# Mutating a nanobody against a dehydrogenase

The target, annotated as a dehydrogenase with different specificities: MSRLTDQFSLQGRTALVTGGARGCGLAFARGLAEAGANVAVFDVVDPDTAFYTIEKEYNVRTAYYRVDVSSQESLESGFSQFQKDFNNALDICVPCAGINRHLPFLEFTYKDHHDLVSINVLGLYFTAQLAAKQMIANGTKHGSIVLVASMASHIAVRSQLCSAYCGTKGAVRAMCPAIAKELAEYDIRVNSISPGYVRTEMTAAFPHLVQGWESEAMNGRIAEPEDIMGACVFLASDASAYMTGQDIIVDGGVTRW

The starting nanobody, numbered sequentially along the chain: EVQLVESGGGLVQPGGSLRLSCAASGSTRSAFVTAWYRQAPGKGRELVAGIFSGVITDYADSVKGRFTISRDNAKNTLYLQMNSLRPEDTAVYYCAFYRYPGNEDSYVDYWGQGTLVTVSS

The predicted pose of the binder on its target:
Amino acid sequence: MSRLTDQFSLQGRTALVTGGARGCGLAFARGLAEAGANVAVFDVVDPDTAFYTIEKEYNVRTAYYRVDVSSQESLESGFSQFQKDFNNALDICVPCAGINRHLPFLEFTYKDHHDLVSINVLGLYFTAQLAAKQMIANGTKHGSIVLVASMASHIAVRSQLCSAYCGTKGAVRAMCPAIAKELAEYDIRVNSISPGYVRTEMTAAFPHLVQGWESEAMNGRIAEPEDIMGACVFLASDASAYMTGQDIIVDGGVTRW
Amino acid sequence: EVQLVESGGGLVQPGGSLRLSCAASGSTRSAFVTAWYRQAPGKGRELVAGIFSGVITDYADSVKGRFTISRDNAKNTLYLQMNSLRPEDTAVYYCAFYRYPGNEDSYVDYWGQGTLVTVSS
Repeated sequence: MSRLTDQFSLQGRTALVTGGARGCGLAFARGLAEAGANVAVFDVVDPDTAFYTIEKEYNVRTAYYRVDVSSQESLESGFSQFQKDFNNALDICVPCAGINRHLPFLEFTYKDHHDLVSINVLGLYFTAQLAAKQMIANGTKHGSIVLVASMASHIAVRSQLCSAYCGTKGAVRAMCPAIAKELAEYDIRVNSISPGYVRTEMTAAFPHLVQGWESEAMNGRIAEPEDIMGACVFLASDASAYMTGQDIIVDGGVTRW
Repeated sequence: EVQLVESGGGLVQPGGSLRLSCAASGSTRSAFVTAWYRQAPGKGRELVAGIFSGVITDYADSVKGRFTISRDNAKNTLYLQMNSLRPEDTAVYYCAFYRYPGNEDSYVDYWGQGTLVTVSS
């Protein structure tokens, strides 16, 4: 009989996180590494310096690849290089890359909307698809895909003009159970996380925004990165072995009042 | 890839008005913050006014009621209307745009070269 704490261990597993160079994606990458996983990161921005401390801190392997998830060529090339470097190992995938545009609904152009869909929906979908194909080809046991939605998949965000963003995150949450259903026969679970406001490089630059966001949460604060990494580790690990097709909201209650 | 050019600064008497403009080139539709900062001699750069997430306008306490920030998305131009100017408003005024670089939790910032506003009799 395994101990409960052993069920959270990711020792010896390999994870891929898109959008993992900074912000929430970096928090997910750090949490997975702390739990014992090797972590590859795809992003279009250079990594935060904190990324480069993970390998020594947790005695795991890390790698960064410059990948634009909205480009089929870039995404396939990144997966090819990652596969070579990690001997096709892949157990966990966290498609976290995403963007927003804060423009009025009446001024939102076809191009603005296409840009959001290309990254938040298509980039996420095909990252998950390529990850699943790699897991299957590698014979992965207990595979886990953790899609990153948002509290915006559940509510209109009153402090932001983000109607198209809400739609893209709604699509992510909606596709989760459909993908989960199809991948269950391959021993791959698919769940989503819907974070609220998280303290990141972006939030630190604008303290007036943070004050407003804190007032929207039931407990009067926004999340620290540590507040969201646990849900990711839980969904990635055997501790959630009976969960698939589900969404976990980690928002300090913003969506519920 | 975003270039910002401020204009409209100059010498003005106390109580006067000026309108600053910041013309942006490049991709500005992904900006989540567009703002005016200023730096007086011997002091640090401070936020004067900003437009956040397309919705929230905020002003430094020292300029509330006197300055108005606005943005024309079609012209890619940010404005600062400065009324009832005081000698303590003397500073170099900078325009800044913050945008998502393809990761919604981080930013890339762009700054203009600044435009000098001098308020003296």

Every structure and binding outcome below was predicted by computation, not measured.

## Step 1: p.Asp105Ser

The CDR3 mutation p.Asp105Ser was expected to help, and it became the baseline. Serine kept the aspartate's hydrogen bonds with the target's Cys24 backbone and Thr200, while giving up its backbone bond to Met202. The binder's Ser106 gained a hydrogen bond to target Glu201. A small, neutral side chain may have been easier to fit beside the target's Gly23 than a carboxylate, which is costly to strip of water.

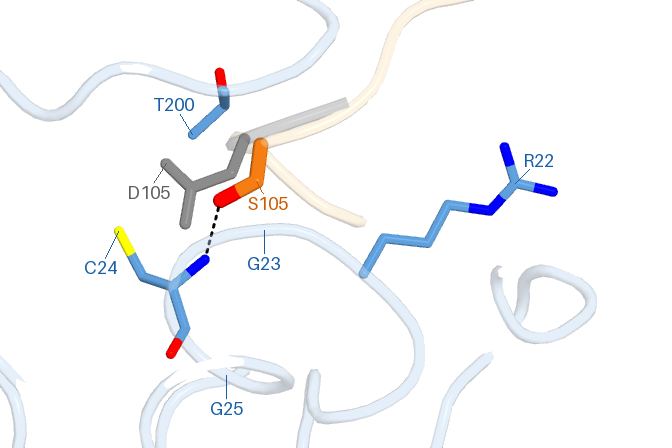
p.Asp105Ser near target Gly23, Cys24 and Thr200, with the old side chain gray, the new one orange and target residues blue. Here and below, any dashes link polar atoms that lie close in one sampled model; the discussion ignores those that don't recur across predictions.

## Step 2: p.Val55Gln and p.Asn103Ser

Predicted binding was weaker with p.Val55Gln in CDR2 and p.Asn103Ser in CDR3, so the baseline stood. Valine had rested against the target's Ser159, Gln160 and Leu161, whereas glutamine reached only Leu161. Ser103 traded the asparagine's hydrogen bonds to target Gly19 and Asp43 for a backbone bond to Gly98. The nanobody also shifted, pulling its Phe32 and Phe52 off target Phe206, which may have mattered more than either local change.

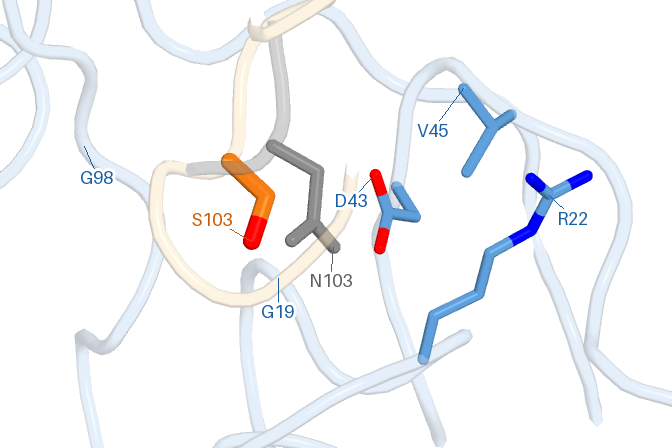
p.Asn103Ser with target Gly19, Asp43 and Gly98.

## Step 3: p.Val33Ala, p.Pro101Val and p.Asn103Ser

Combining p.Val33Ala in CDR1 with p.Pro101Val and p.Asn103Ser in CDR3 increased predicted affinity, and all three were carried forward. Ala33 still touched the target's Phe206, Val101 inherited the proline's contact with target Val45, and Ser103 again bonded to the target's Gly98 backbone. Removing proline may have let the loop relax, but the contacts did not explain the gain. Ser103 had now appeared in both a losing and a winning combination.

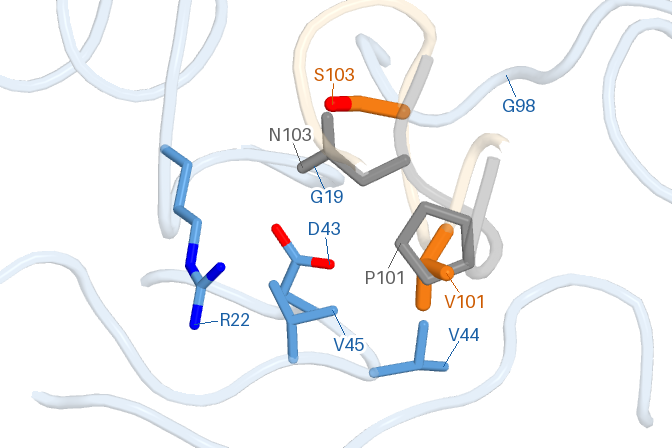
p.Asn103Ser and p.Pro101Val near target Asp43, Val45 and Gly98.

## Step 4: p.Phe52Arg and p.Ile56Ala

The CDR2 pair p.Phe52Arg and p.Ile56Ala came out far behind in the prediction and was discarded. No reliable binding arrangement emerged. Phe52 had lain against the target's Phe206 and Leu209, while Ile56 had only grazed its Ser159 and Leu209. Placing a charge against that hydrophobic patch was the likelier cause, although the mutations were not tested separately.

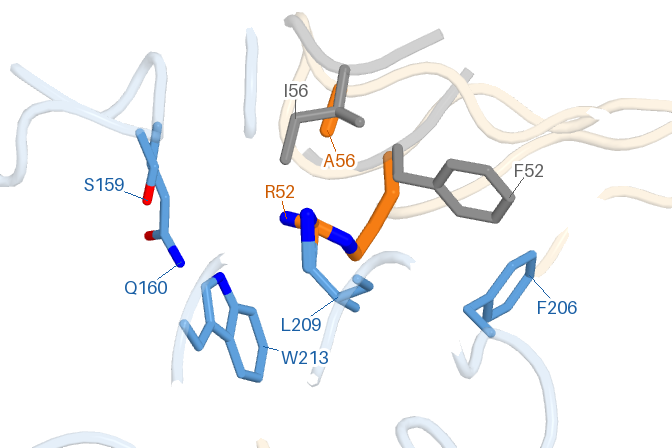
p.Phe52Arg and p.Ile56Ala with target Ser159, Phe206, Leu209 and Trp213.

## Step 5: p.Arg29Lys and p.Tyr98Met

With p.Arg29Lys in CDR1 and p.Tyr98Met in CDR3, predicted affinity decreased, and neither was kept. Arginine had formed a salt bridge with the target's Asp112 and a hydrogen bond to its Glu107 backbone. Lysine, despite having the same charge, retained only the contact with Leu103. Met98 lay against target Met202 instead of Phe206, giving up an aromatic pairing. The cost could not be assigned to either mutation.

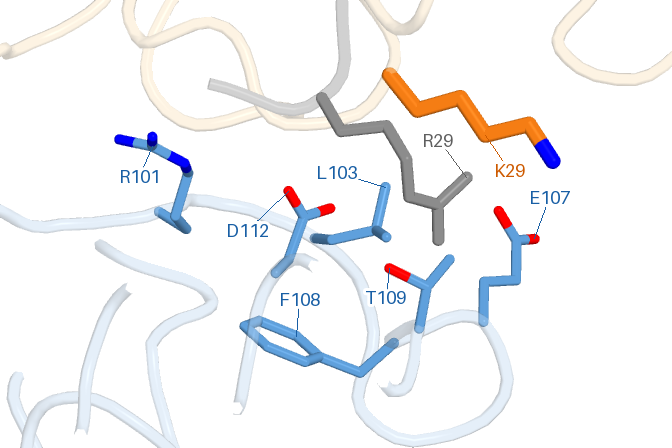
p.Arg29Lys near target Leu103, Glu107 and Asp112.

## Step 6: p.Asp58Gly

On its own, p.Asp58Gly in CDR2 was expected to hurt, so the aspartate stayed. It had leaned on the target's His208 and hydrogen-bonded to it, whereas glycine hardly reached that residue. The binder's Ser103 and Glu104 also lost contacts with target Gly98. The result suggested that a hydrogen-bonding partner for this histidine was valuable, though glycine may also have loosened the backbone.

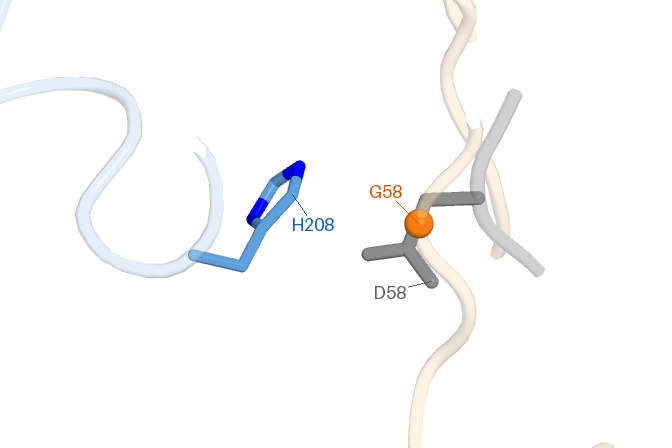
p.Asp58Gly beside target His208.

## Step 7: p.Gly102Met

Predicted affinity was lower after the CDR3 mutation p.Gly102Met, which was dropped. Glycine had made a backbone hydrogen bond with the target's Gly98. Methionine reached target Val44 and Ile119 instead, and the binder's Tyr100 lost its packing against target His102. The added hydrophobic contact apparently did not repay the disturbance to a loop that lay close to the target's backbone.

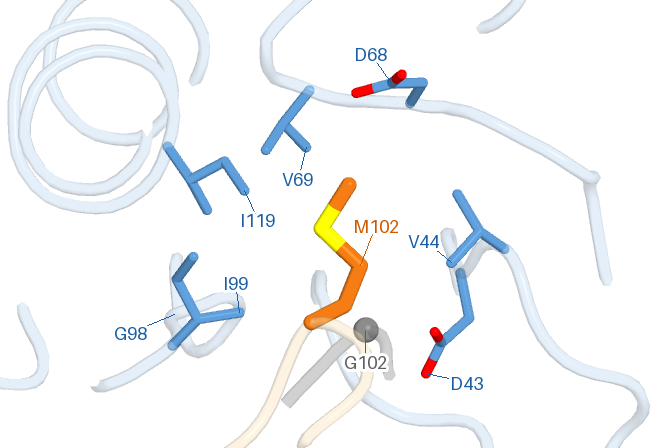
p.Gly102Met among target Val44, Gly98 and Ile119.

## Step 8: p.Tyr98Phe and p.Glu104Lys

Together, p.Tyr98Phe and p.Glu104Lys in CDR3 weakened predicted binding, leaving the baseline unchanged. Phe98 preserved the contact with the target's Phe206. Glu104, however, had formed a salt bridge with target Lys169, hydrogen-bonded to Tyr165 and nestled against Ile99, and lysine kept only the backbone bond to Gly98. Bringing a positive charge toward Lys169 was the most plausible source of the loss.

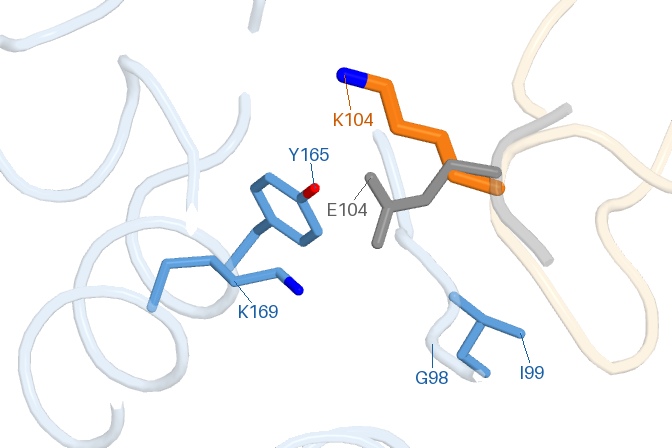
p.Glu104Lys with target Gly98, Ile99, Tyr165 and Lys169.

## Step 9: p.Tyr98Phe, p.Tyr100Asn and p.Ser103Phe

The CDR3 combination p.Tyr98Phe, p.Tyr100Asn and p.Ser103Phe lowered predicted affinity sharply and was rejected. Position 98 moved from the target's Phe206 to Met202. Asparagine at binder position 100 bonded to the backbone of target Asn100 but lost the tyrosine's contacts with His102 and Met202. Phe103 gave up the backbone bond to target Gly98 and merely brushed its surroundings, suggesting that the ring had found no snug pocket.

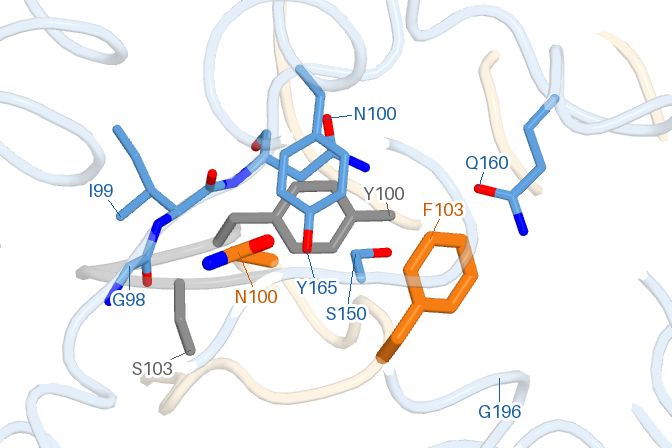
p.Ser103Phe and p.Tyr100Asn near target Gly98, Asn100 and Tyr165, with the old binder laid onto the new pose.

## Step 10: p.Ser53Arg and p.Ser103Ala

Predicted binding was much weaker with p.Ser53Arg in CDR2 and p.Ser103Ala in CDR3, and both were abandoned. The nanobody could no longer be placed with confidence. Ser53 had fitted against the target's His102 and Gln160 while bonding to the Leu161 backbone, a close approach that arginine probably crowded. Ser103 had bonded to target Gly98 through its backbone, which alanine could in principle also do.

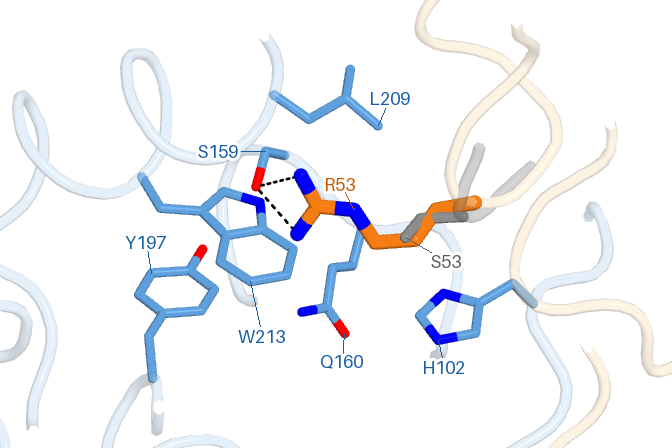
p.Ser53Arg near target His102, Ser159 and Gln160.

## Step 11: p.Val55Gln and p.Arg99Leu

Pairing p.Val55Gln in CDR2 with p.Arg99Leu in CDR3 came out ahead in the prediction and gave a new baseline. Gln55 kept the valine's contacts with the target's Gln160 and Leu161, added Ser159 and hydrogen-bonded to the Arg158 backbone. Neither residue at binder position 99 touched the target consistently, so any effect there was probably indirect. The same glutamine had made no such bond in step 2, suggesting that its value depended on the rest of the design.

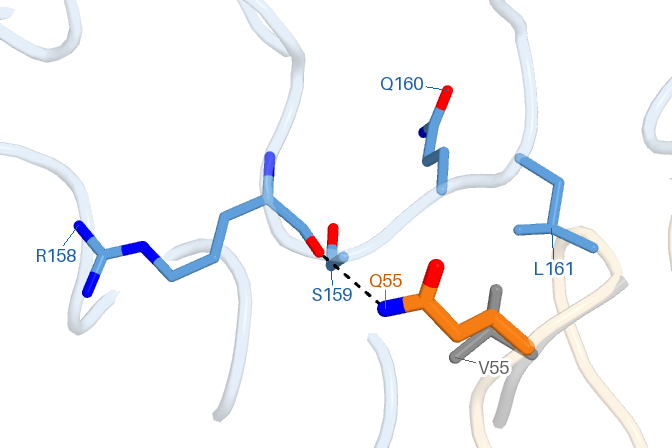
p.Val55Gln along target Arg158, Ser159, Gln160 and Leu161.

## Step 12: p.Ser30Thr and p.Tyr107Asp

A large fall in predicted affinity followed p.Ser30Thr in CDR1 and p.Tyr107Asp in CDR3, so neither was retained. Thr30 gained hydrogen bonds to the target's Arg101 and His102, where serine had made little contact. But Tyr107 had covered target Glu201 and Met202, and aspartate put a negative charge next to that glutamate. Repulsion may have driven the accompanying shift, in which the binder's Phe52 left target Phe206.

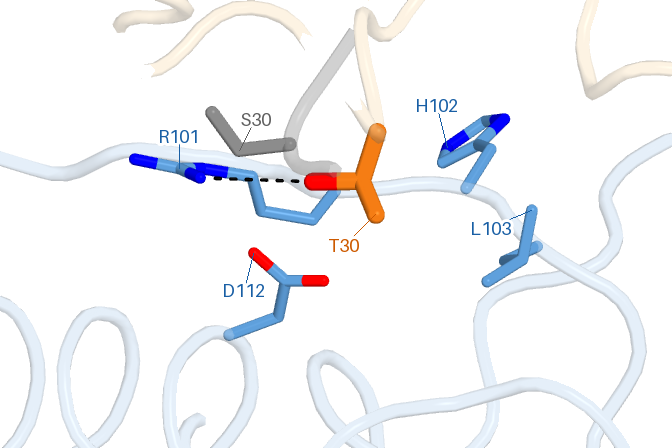
p.Ser30Thr with target Arg101, His102, Leu103 and Asp112, the old binder laid onto the new pose.

## Step 13: p.Gly54Gln and p.Ile56Leu

The CDR2 mutations p.Gly54Gln and p.Ile56Leu were expected to hurt and were not adopted. Like the glycine, Gln54 only skimmed the target around His102 and Leu161. Leu56 lost the isoleucine's contact with target Ser159, and the binder's Ser53 lost its backbone bond to target Leu161. Either mutation could have reshaped the loop enough to break that bond.

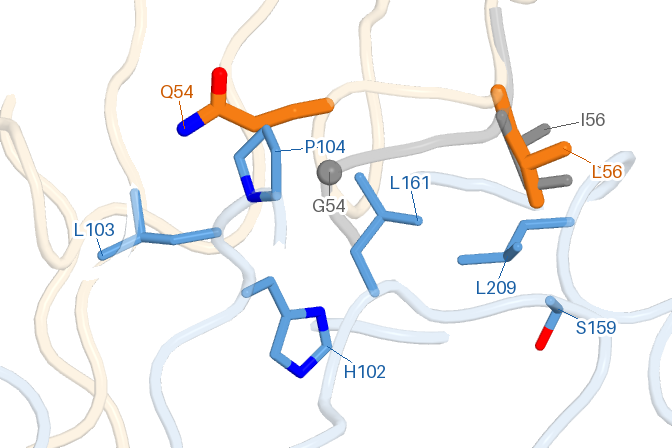
p.Gly54Gln and p.Ile56Leu near target His102, Ser159, Leu161 and Leu209.

## Step 14: p.Phe52Val, p.Ile56Thr and p.Tyr100Asn

Predicted affinity decreased with p.Phe52Val and p.Ile56Thr in CDR2 plus p.Tyr100Asn in CDR3, and the baseline held. Val52 still met the target's Phe206 and also touched Leu209, but Thr56 came away from Ser159. The new asparagine again reached the target's Asn100 backbone at the expense of His102. The nanobody shifted and its Ser53 lost the bond to target Leu161, so the cost may have been spread over both loops.

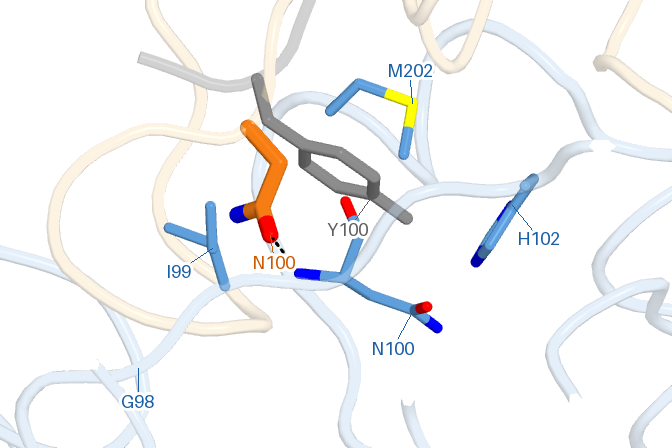
p.Tyr100Asn with target Ile99, Asn100 and His102.

## Step 15: p.Ile56Val and p.Tyr100Leu

The design carrying p.Ile56Val in CDR2 and p.Tyr100Leu in CDR3 came out far behind in the prediction and was set aside. The shorter Val56 lost touch with the target's Ser159. Leu100 stayed against target Asn100 but lost the tyrosine's packing and hydrogen bond with His102. Every replacement of binder Tyr100 or Ile56 had fared worse, though always alongside other mutations.

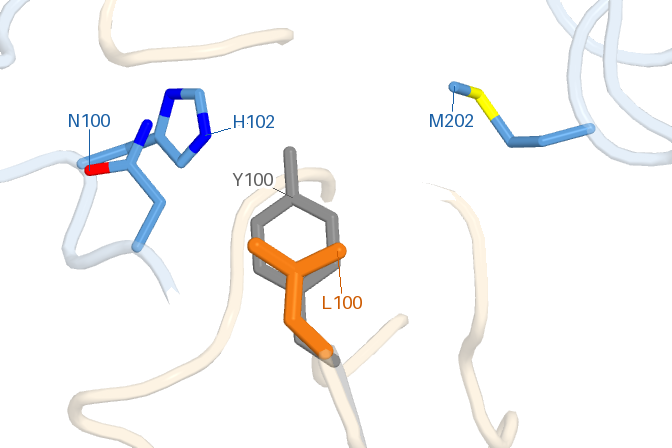
p.Tyr100Leu near target Asn100, His102 and Met202.

## Step 16: p.Gly102Asn and p.Tyr107Asp

Introducing p.Gly102Asn and p.Tyr107Asp into CDR3 made predicted binding far weaker, and the pair was dropped. Asn102 formed hydrogen bonds to the target's Gly19 and Gly98 backbones, where glycine had been only lightly engaged. Asp107 lost the contact with target Met202 and sat near the like charges of Asp48 and Glu201. As in step 12, the nanobody shifted and its Phe52 left target Phe206, pointing to the shared aspartate as a likely cause.

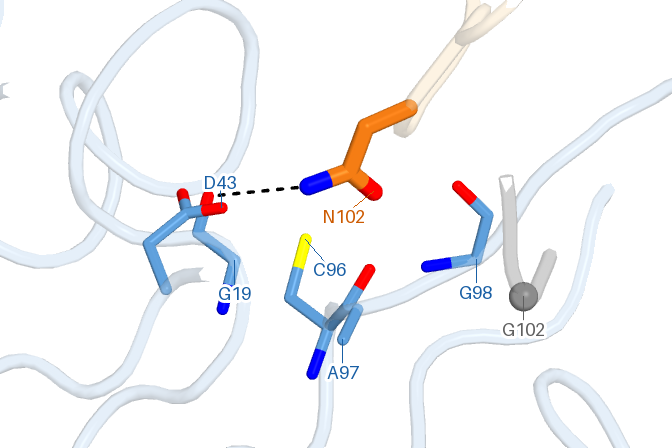
p.Gly102Asn with target Gly19, Ala97 and Gly98, the old binder laid onto the new pose.

## Step 17: p.Arg29Leu and p.Thr34Val

The CDR1 mutations p.Arg29Leu and p.Thr34Val raised predicted affinity, and both entered the baseline. Leu29 gave up the arginine's bonds to the target's Asp112 and Glu107, and position 34 had no consistent target contact before or after. The binder's Ser30 now settled against target Arg101 and Leu103 and bonded to the His102 backbone, while binder Tyr100 let go of that histidine. A better-seated CDR1 may have outweighed these losses. The salt bridge was evidently dispensable, so its loss need not explain step 5.

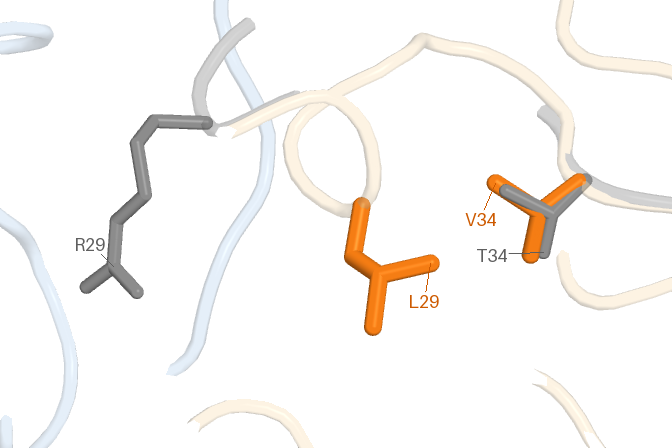
p.Arg29Leu and p.Thr34Val, with the old binder laid onto the new pose and no target residue close enough to be drawn.

## The final design

The best design was the baseline after step 17, with far stronger predicted binding than the start and a confidently modelled interface. It carried p.Arg29Leu, p.Val33Ala, p.Thr34Val, p.Val55Gln, p.Arg99Leu, p.Pro101Val, p.Asn103Ser and p.Asp105Ser.

Final sequence: EVQLVESGGGLVQPGGSLRLSCAASGSTLSAFAVAWYRQAPGKGRELVAGIFSGQITDYADSVKGRFTISRDNAKNTLYLQMNSLRPEDTAVYYCAFYLYVGSESSYVDYWGQGTLVTVSS

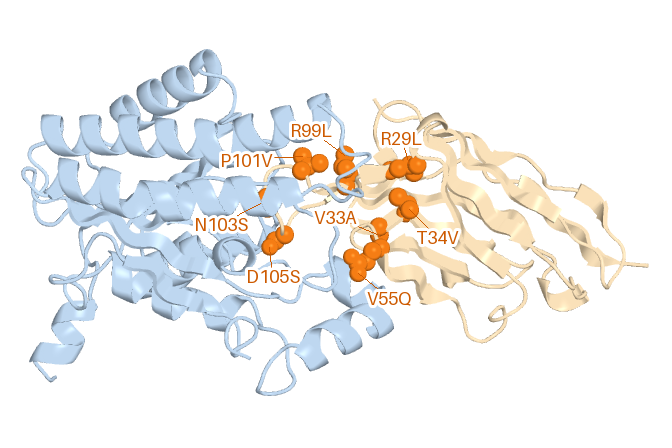
The final complex, with the target pale blue, the binder pale orange and side chains differing from the start as orange spheres.

## What this target wanted from a binder

The predictions favored a CDR3 that hugged the target's backbone, with glycine at binder position 102 and serines at 103 and 105, near target Gly98 and Gly23. They also favored an acidic residue at binder position 104, facing target Tyr165 and Lys169, and Tyr100 against target Ile99, Asn100 and Met202.

The target's Met202, Phe206 and Leu209 were best covered by aromatic side chains: the binder's Phe32, Phe52, Tyr98 and Tyr107. Around them, the favored binder residues were Asp58 for target His208, a compact Ser53 with Gln55 and Ile56 along target Arg158 to Leu161, and Ser30 against target Arg101 to Leu103.

Designs were predicted to fare worse with arginine at binder position 52 or 53, lysine at 104, aspartate at 107, glycine at 58 or larger residues at 102 and 103. Most of these came with other mutations, so their individual effects remained inferences. Overall, the predictions favored preserving hydrophobic cover and backbone pairing, and new hydrogen bonds did not rescue designs that put like charges together.